User: Here is the starting design, an antibody Fv: VH: QVQLVQSGGEVKKPGASVKVSCKASGYTFTDDFISWVRQAPGQGLEWMGWINPDYDAINYEQKFQGRVTMTTDTSTGTAYMELRSLTSDDTAVYYCARAKEFKYGGDAGRFMDVWGQGTTVTVSS VL: DIQLTQSPDSLAVSLGERATINCKSSQSLTFFPYAEKRFAWYQQKPGQPPKLLIYWASTRASGVPDRFSGSGSGTDFTLTISSLQAEDVAVYYCQQKRFATLTFGGGTKVDIK

Its target is a bacterial RNA-binding S4 domain-containing protein: MNEVRIKDAYIKLDQALKLSGACDLGSDAKYAIQGGKVSVNGEVEERRGRKLHPGDCFSFDGHDYRIVGA

The two are predicted to dock like this:
Amino acid sequence: MNEVRIKDAYIKLDQALKLSGACDLGSDAKYAIQGGKVSVNGEVEERRGRKLHPGDCFSFDGHDYRIVGA
Amino acid sequence: QVQLVQSGGEVKKPGASVKVSCKASGYTFTDDFISWVRQAPGQGLEWMGWINPDYDAINYEQKFQGRVTMTTDTSTGTAYMELRSLTSDDTAVYYCARAKEFKYGGDAGRFMDVWGQGTTVTVSS
Amino acid sequence: DIQLTQSPDSLAVSLGERATINCKSSQSLTFFPYAEKRFAWYQQKPGQPPKLLIYWASTRASGVPDRFSGSGSGTDFTLTISSLQAEDVAVYYCQQKRFATLTFGGGTKVDIK
């Protein structure tokens, strides 16, 4: 399981994609999310600003990620 | 001068774990990712994953998920890669590399511009 | 999965002659049409770690001689050594990243004929 550790209470989905390096640009993440290529907790998510809290999972390009708290 | 210095070579038995360190210097450690790449004897390069030290954001290559853990210690500028449940197929030289962000017009990408010297891990029964 | 196929696996070239290495992706790199240049070449001399040679498909890394040039976009990329020198004996690897996946080609060994 890939991980994204966050310092705050949450992280936005587009930021999580960029910070893990799954996307190189924020516009890449926007395009992927709004194109229906990203799932959160098993369901397609099209809002780039979707808040992810510790314990949430997202999937993109055959990879799974979990949000981890400090 | 940007430099990555890795821990020394190790001999392990099947089923053991290995943890390789990579000490970075000469740049702001949290600005760039650390990539881990291995190379079995006589074989090509195999990407294992990378870590963003600023957020400990990790992306493992799927082959290694469940067996690998990548971490950093930002106070010392050191990255670590631990590979568990070793088999003889894990005998390789393990490299760390800085994955620096470069710009191209409005595009951005990361390329491994500085590499460590490599750490030889031998797994033998 | 995206695969990078390098050709040839090995080649021998006389000193001062041109060496050409090809790398082909099994699929277009361009989920994002603007990202066709997200591609690199690495050089690995015997007993040494790899060294970044070319990035953005055609940009030489710092300190890389002018005889090295890269070209291509999409699925077909080429590394050319215009006048092979003795110190260019190495294995050359192409590399791309598509989304979360980073892939190296299988390598091309260049020797002096």

How does it sit?

Model: All structures and binding effects here are computed, not measured. Numbering is sequential along each chain; H: and L: mark heavy and light, and unprefixed residues are the target's.

CDR-H2 runs along the target's N-terminal strand, pairing backbones with E3 and R5, while H:F33 and H:W50 cover S20 and G21. L:R38 and L:K97 form salt bridges with D24, CDR-L1 rests against Y31, and CDR-L3 reaches F60, D61 and H63.

User: The first round is L:T59→D, in CDR-L2. What happens?

Model: The threonine has no lasting target contact, and predicted binding is essentially unchanged. Aspartate makes none either, so its charge probably sits too far away to matter. The starting design stays.

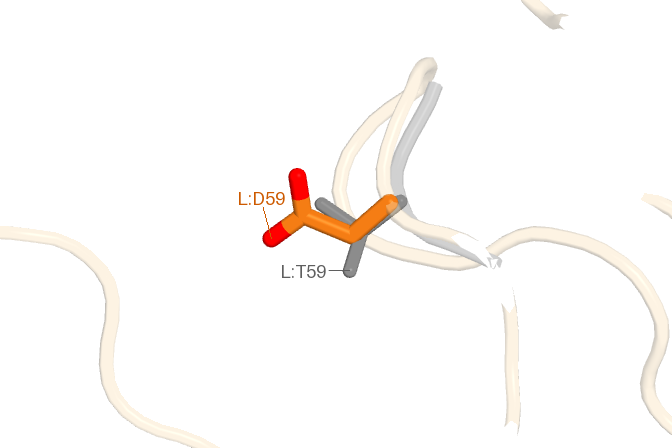
L:T59→D, with the old side chain gray and the new orange; target residues, blue in close-ups, are too distant to appear here. The close-ups each come from a single predicted structure, whose polar contacts are dashed; the text follows the consensus of the predictions, so the two can differ.

User: What about H:F33→Y, where the CDR-H1 ring lies against S20 and G21?

Model: That is a large predicted loss. No reliable pose emerges, so any explanation is tentative, but the added hydroxyl may lack room or a partner.

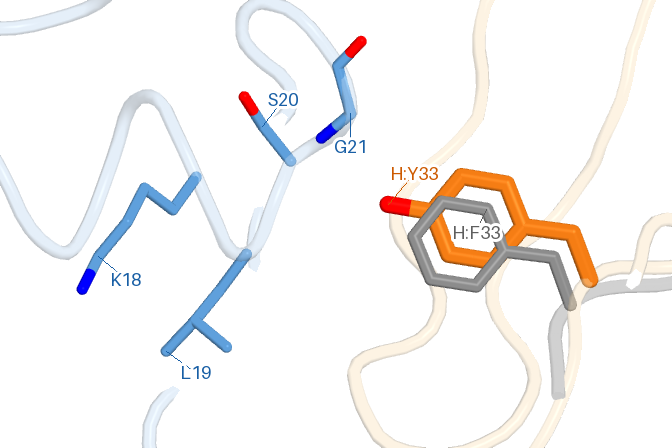
H:F33→Y beside K18, L19, S20 and G21.

User: H:W50 covers G21 and hydrogen-bonds to the S20 backbone. How does H:W50→D fare?

Model: It scores below the starting design. Aspartate holds no stable contact, and like charges approach each other elsewhere. The site probably needs the indole's broad face and NH donor, which a carboxylate lacks.

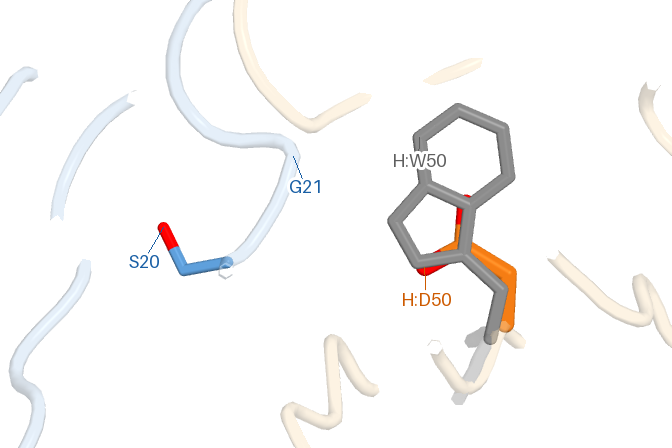
H:W50→D beside S20 and G21.

User: And L:F32→N, replacing a CDR-L1 ring that leans on Y31?

Model: Predicted binding is about level, so it is not kept. Asparagine only grazes D28 and Y31, while new contacts form nearby. The ring appears dispensable.

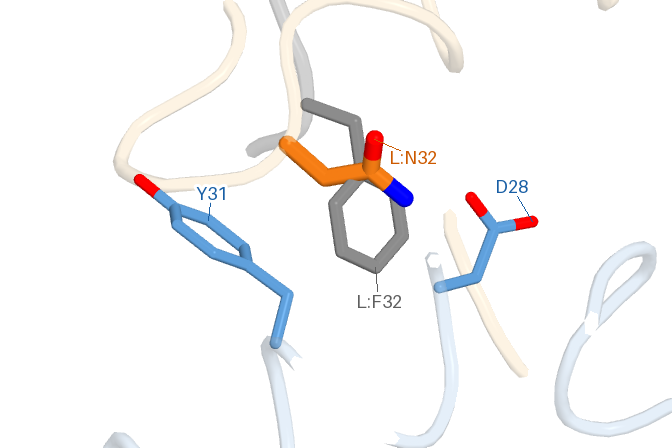
L:F32→N beside D28 and Y31.

User: H:Y55 pairs backbones with R5 and rests on L19. What does H:Y55→W do?

Model: It ranks lower. Tryptophan keeps both contacts and adds I6 and I11, so the contacts alone do not explain the loss. The larger ring may fit less comfortably.

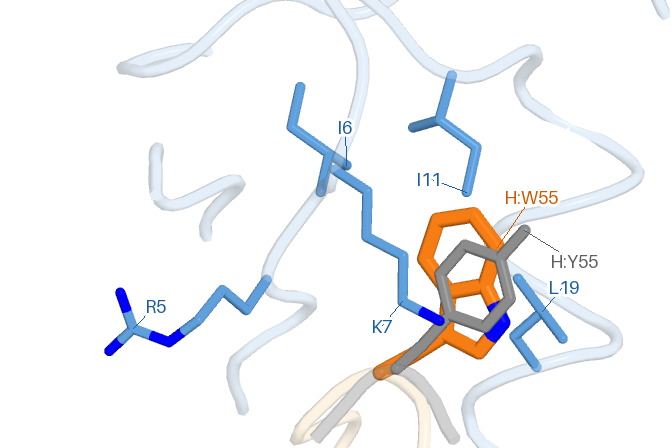
H:Y55→W among R5, I6, K7, I11 and L19.

User: Next is L:F31→Q, where phenylalanine touches Y31 and K37.

Model: This is a predicted gain, and it becomes the best design so far. Glutamine makes no persistent contact, but L:F99 now touches C23. Removing the ring may let CDR-L3 settle closer, and a polar side chain suits an exposed spot.

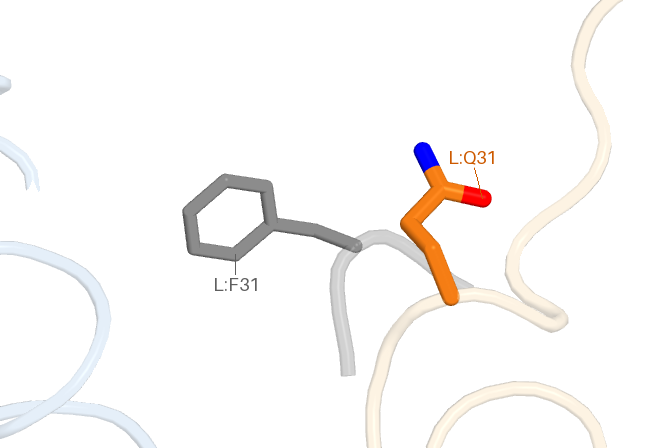
L:F31→Q, with the old binder overlaid on the new pose and no target residue near enough to draw.

User: H:A57 nestles among V4, L19 and S20. What about H:A57→V?

Model: Predicted binding is reduced against the best design so far. Valine touches the same residues, but H:Y55 loses its backbone bond to R5. The branched side chain probably pries the strands apart.

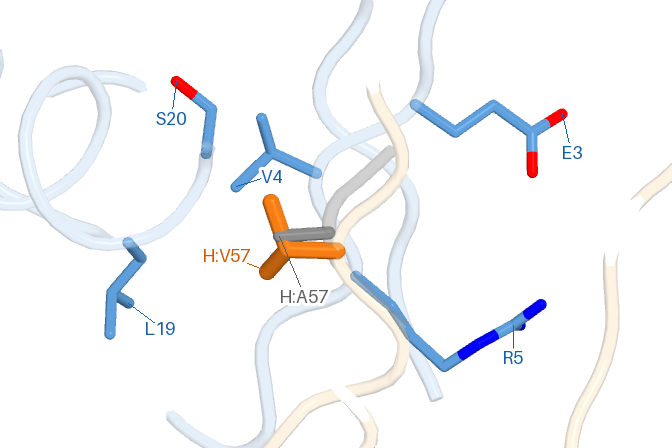
H:A57→V among E3, V4, R5, L19 and S20.

User: In CDR-L3, L:F99 now touches C23, Y31, F60 and D61. How does L:F99→W compare?

Model: It ranks higher and joins L:Q31 in the best design so far. Tryptophan retains C23, F60 and D61 and reaches D28, A32 and K37. It likely fills this broad hollow better, outweighing a lost salt bridge between L:R98 and D61.

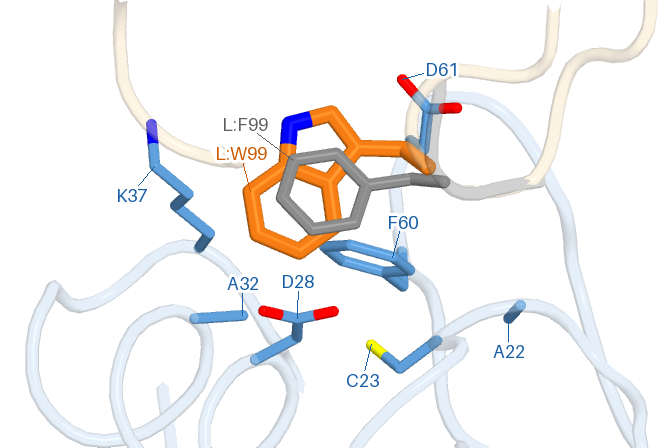
L:F99→W among C23, D28, A32, K37, F60 and D61.

User: L:R38, in CDR-L1, forms salt bridges with D24 and D28. What happens with L:R38→Y?

Model: The design is much less likely to bind, by the model. Tyrosine still touches and hydrogen-bonds to D24, but both salt bridges disappear. A neutral donor seems a poor substitute for positive charge here.

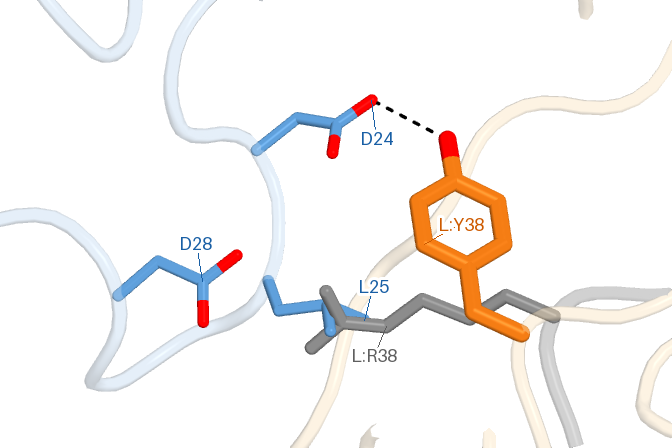
L:R38→Y beside D24, L25 and D28.

User: Back at the alanine among V4, L19 and S20, what does H:A57→N do?

Model: It scores far below the best design so far. Asparagine bonds to the R5 and L19 backbones, but H:W50 loses its hold on S20 and G21, and H:F33 leaves S20. As with valine, extra bulk seems to displace the neighbors.

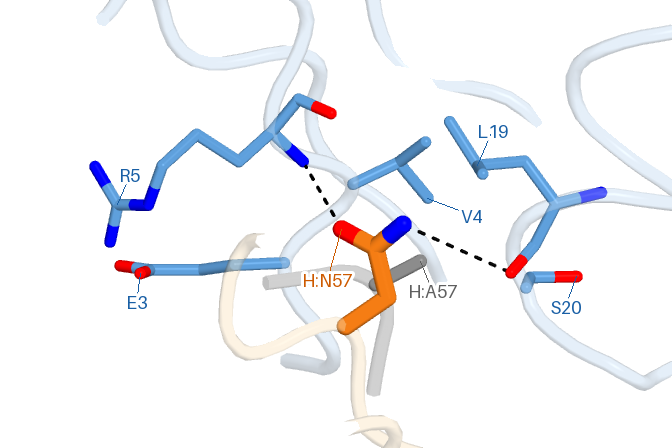
H:A57→N among E3, V4, R5, L19 and S20.

User: And L:F32→V, again at the ring against Y31?

Model: It ranks about the same, so phenylalanine stays. Valine also touches Y31. Together with the asparagine result, this suggests a tolerant position.

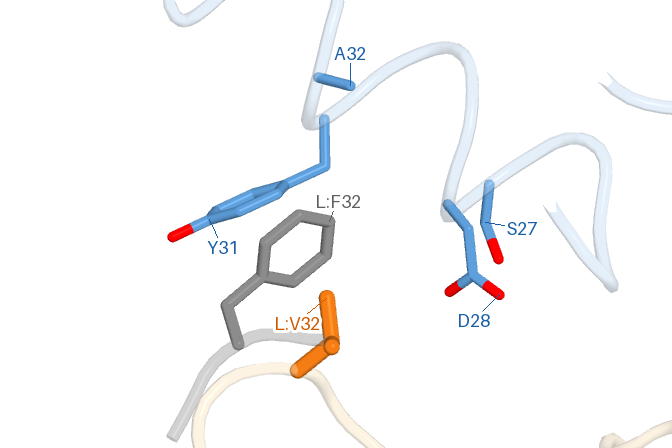
L:F32→V near S27, D28, Y31 and A32.

User: How about L:R38→I, at the arginine bridging D24 and D28?

Model: The predicted loss is large. Isoleucine scarcely reaches D24 and offers neither carboxylate a partner, which again points to the charge.

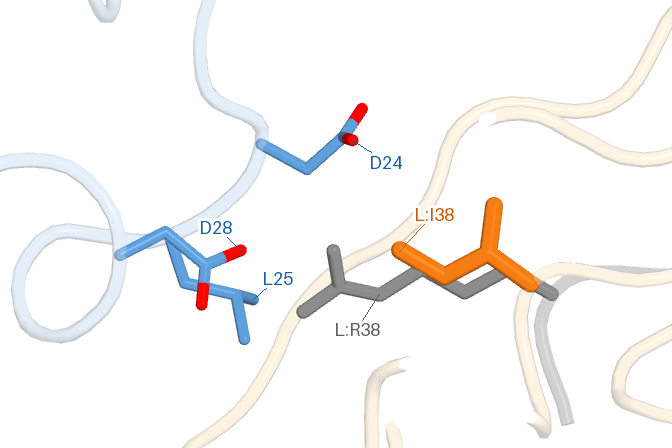
L:R38→I beside D24, L25 and D28.

User: L:W99 spans C23, D28, A32, K37, F60 and D61. What does L:W99→M give?

Model: Predicted binding is reduced. Methionine keeps only F60 and D61, although L:Y34 gains hydrogen bonds to S27 and D28. A slim, flexible chain probably leaves much of the hollow empty.

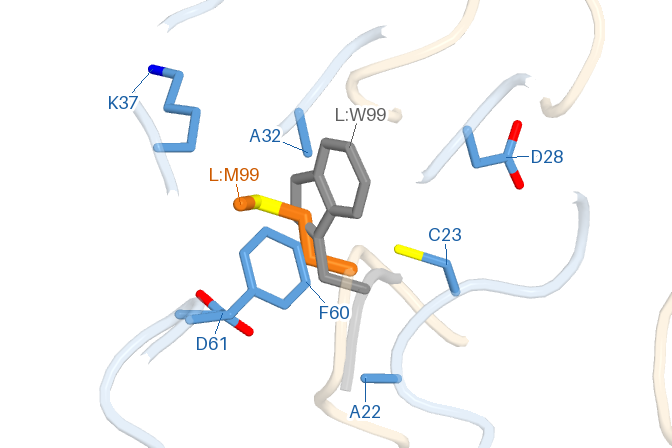
L:W99→M among C23, D28, A32, K37, F60 and D61.

User: Next comes H:F33→W, at the ring covering S20 and G21.

Model: That ranks lower. Tryptophan adds L19, but H:A57 leaves S20, and backbone bonds to D61 and H63 are lost. Since tyrosine also loses, the space seems sized for phenylalanine.

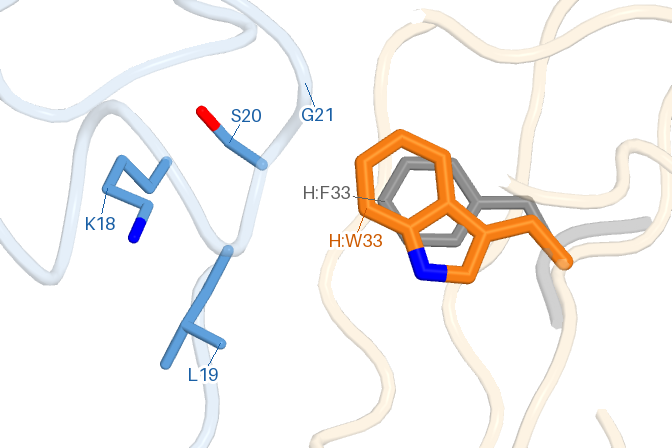
H:F33→W beside K18, L19, S20 and G21.

User: H:Y55 now rests on K7 and L19, besides pairing with R5. What about H:Y55→G?

Model: It scores below the best design so far. The backbone pairing survives, but the packing goes, as does H:D54's grip on K7. Tyrosine may steady this turn, with glycine too flexible and tryptophan too bulky.

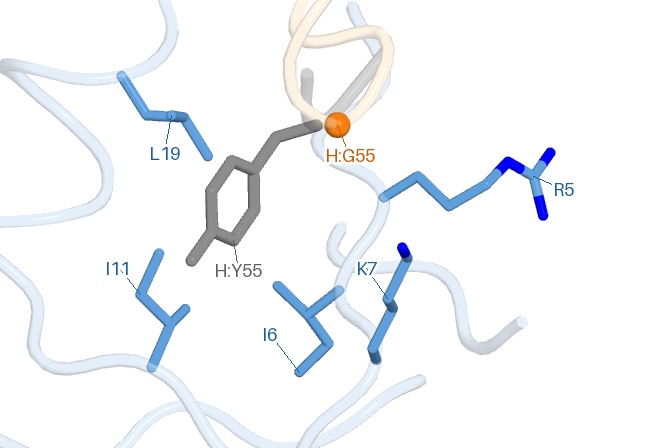
H:Y55→G among R5, I6, K7, I11 and L19.

User: H:I58 makes only a backbone pairing with E3. How does H:I58→T fare?

Model: Predicted binding is improved, making this the best design so far. Threonine keeps the pairing and adds hydrogen bonds to N2 and the E3 backbone. It likely retains isoleucine's strand-friendly branching while offering a hydroxyl to this polar edge.

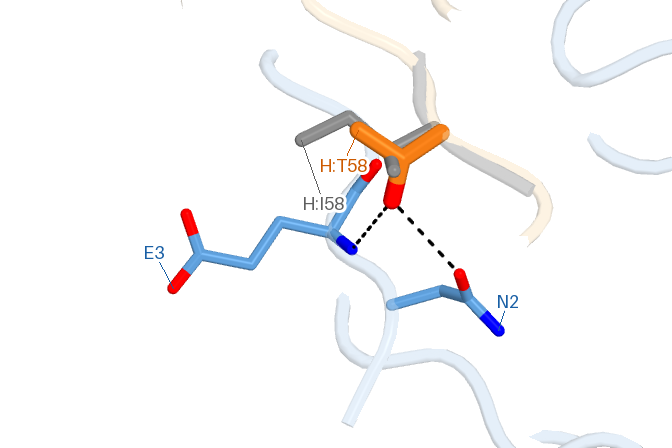
H:I58→T beside N2 and E3.

User: L:A100 touches A22, D61 and H63, with backbone bonds to the first two. What does L:A100→P do?

Model: It ranks far lower. Proline touches the same residues, but both hydrogen bonds vanish. Its missing backbone NH and rigid ring are the likely causes.

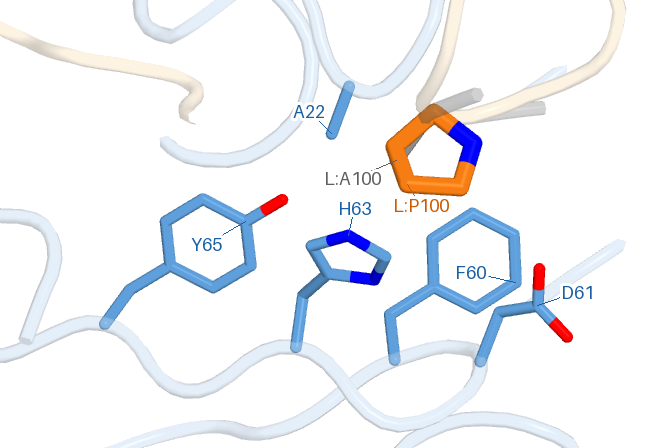
L:A100→P among A22, F60, D61, H63 and Y65.

User: With H:T58 in place, L:R38 still bridges D24 and D28. How does L:R38→I compare now?

Model: It is a predicted loss, plain but smaller than before. Isoleucine now rests on L25, which apparently cannot make up for the salt bridges. Arginine stays.

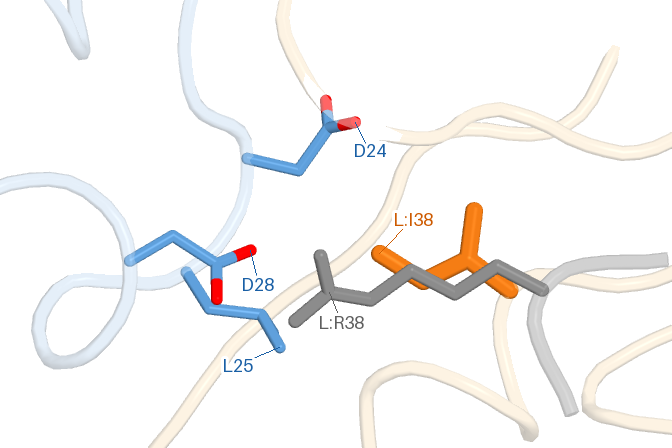
L:R38→I in the H:T58 design, beside D24, L25 and D28.

User: Which design is best overall?

Model: The one carrying the replacements L:F31→Q, L:F99→W and H:I58→T. It scores far above the start, with a confidently predicted interface: VH: QVQLVQSGGEVKKPGASVKVSCKASGYTFTDDFISWVRQAPGQGLEWMGWINPDYDATNYEQKFQGRVTMTTDTSTGTAYMELRSLTSDDTAVYYCARAKEFKYGGDAGRFMDVWGQGTTVTVSS VL: DIQLTQSPDSLAVSLGERATINCKSSQSLTQFPYAEKRFAWYQQKPGQPPKLLIYWASTRASGVPDRFSGSGSGTDFTLTISSLQAEDVAVYYCQQKRWATLTFGGGTKVDIK

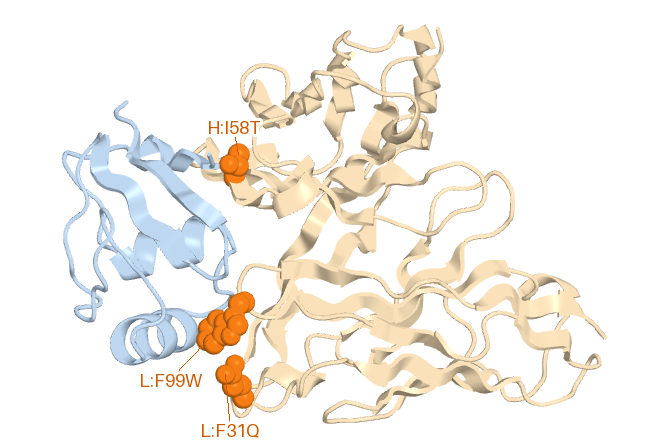
The final complex, with the target pale blue, the binder pale orange and changed side chains as orange spheres.

User: So what does this target want from a binder?

Model: The predictions favor a CDR-H2 paired closely with the N-terminal strand: tyrosine at H:55, a small alanine at H:57 and threonine's hydroxyl at H:58. Over S20 and G21, they favor phenylalanine at H:33 and tryptophan at H:50.

On the light chain, they favor arginine at L:38 against D24 and D28, a broad tryptophan at L:99, and a backbone free to hydrogen-bond at L:100. Glutamine is preferred to phenylalanine at L:31, while L:32 and L:59 tolerate the replacements tried.

They disfavor extra bulk at H:33, H:55 and H:57, giving up the rings at H:50, H:55 and L:99, neutralizing L:38, and proline at L:100. Added contacts do not reliably help, especially when they cost neighboring residues their own.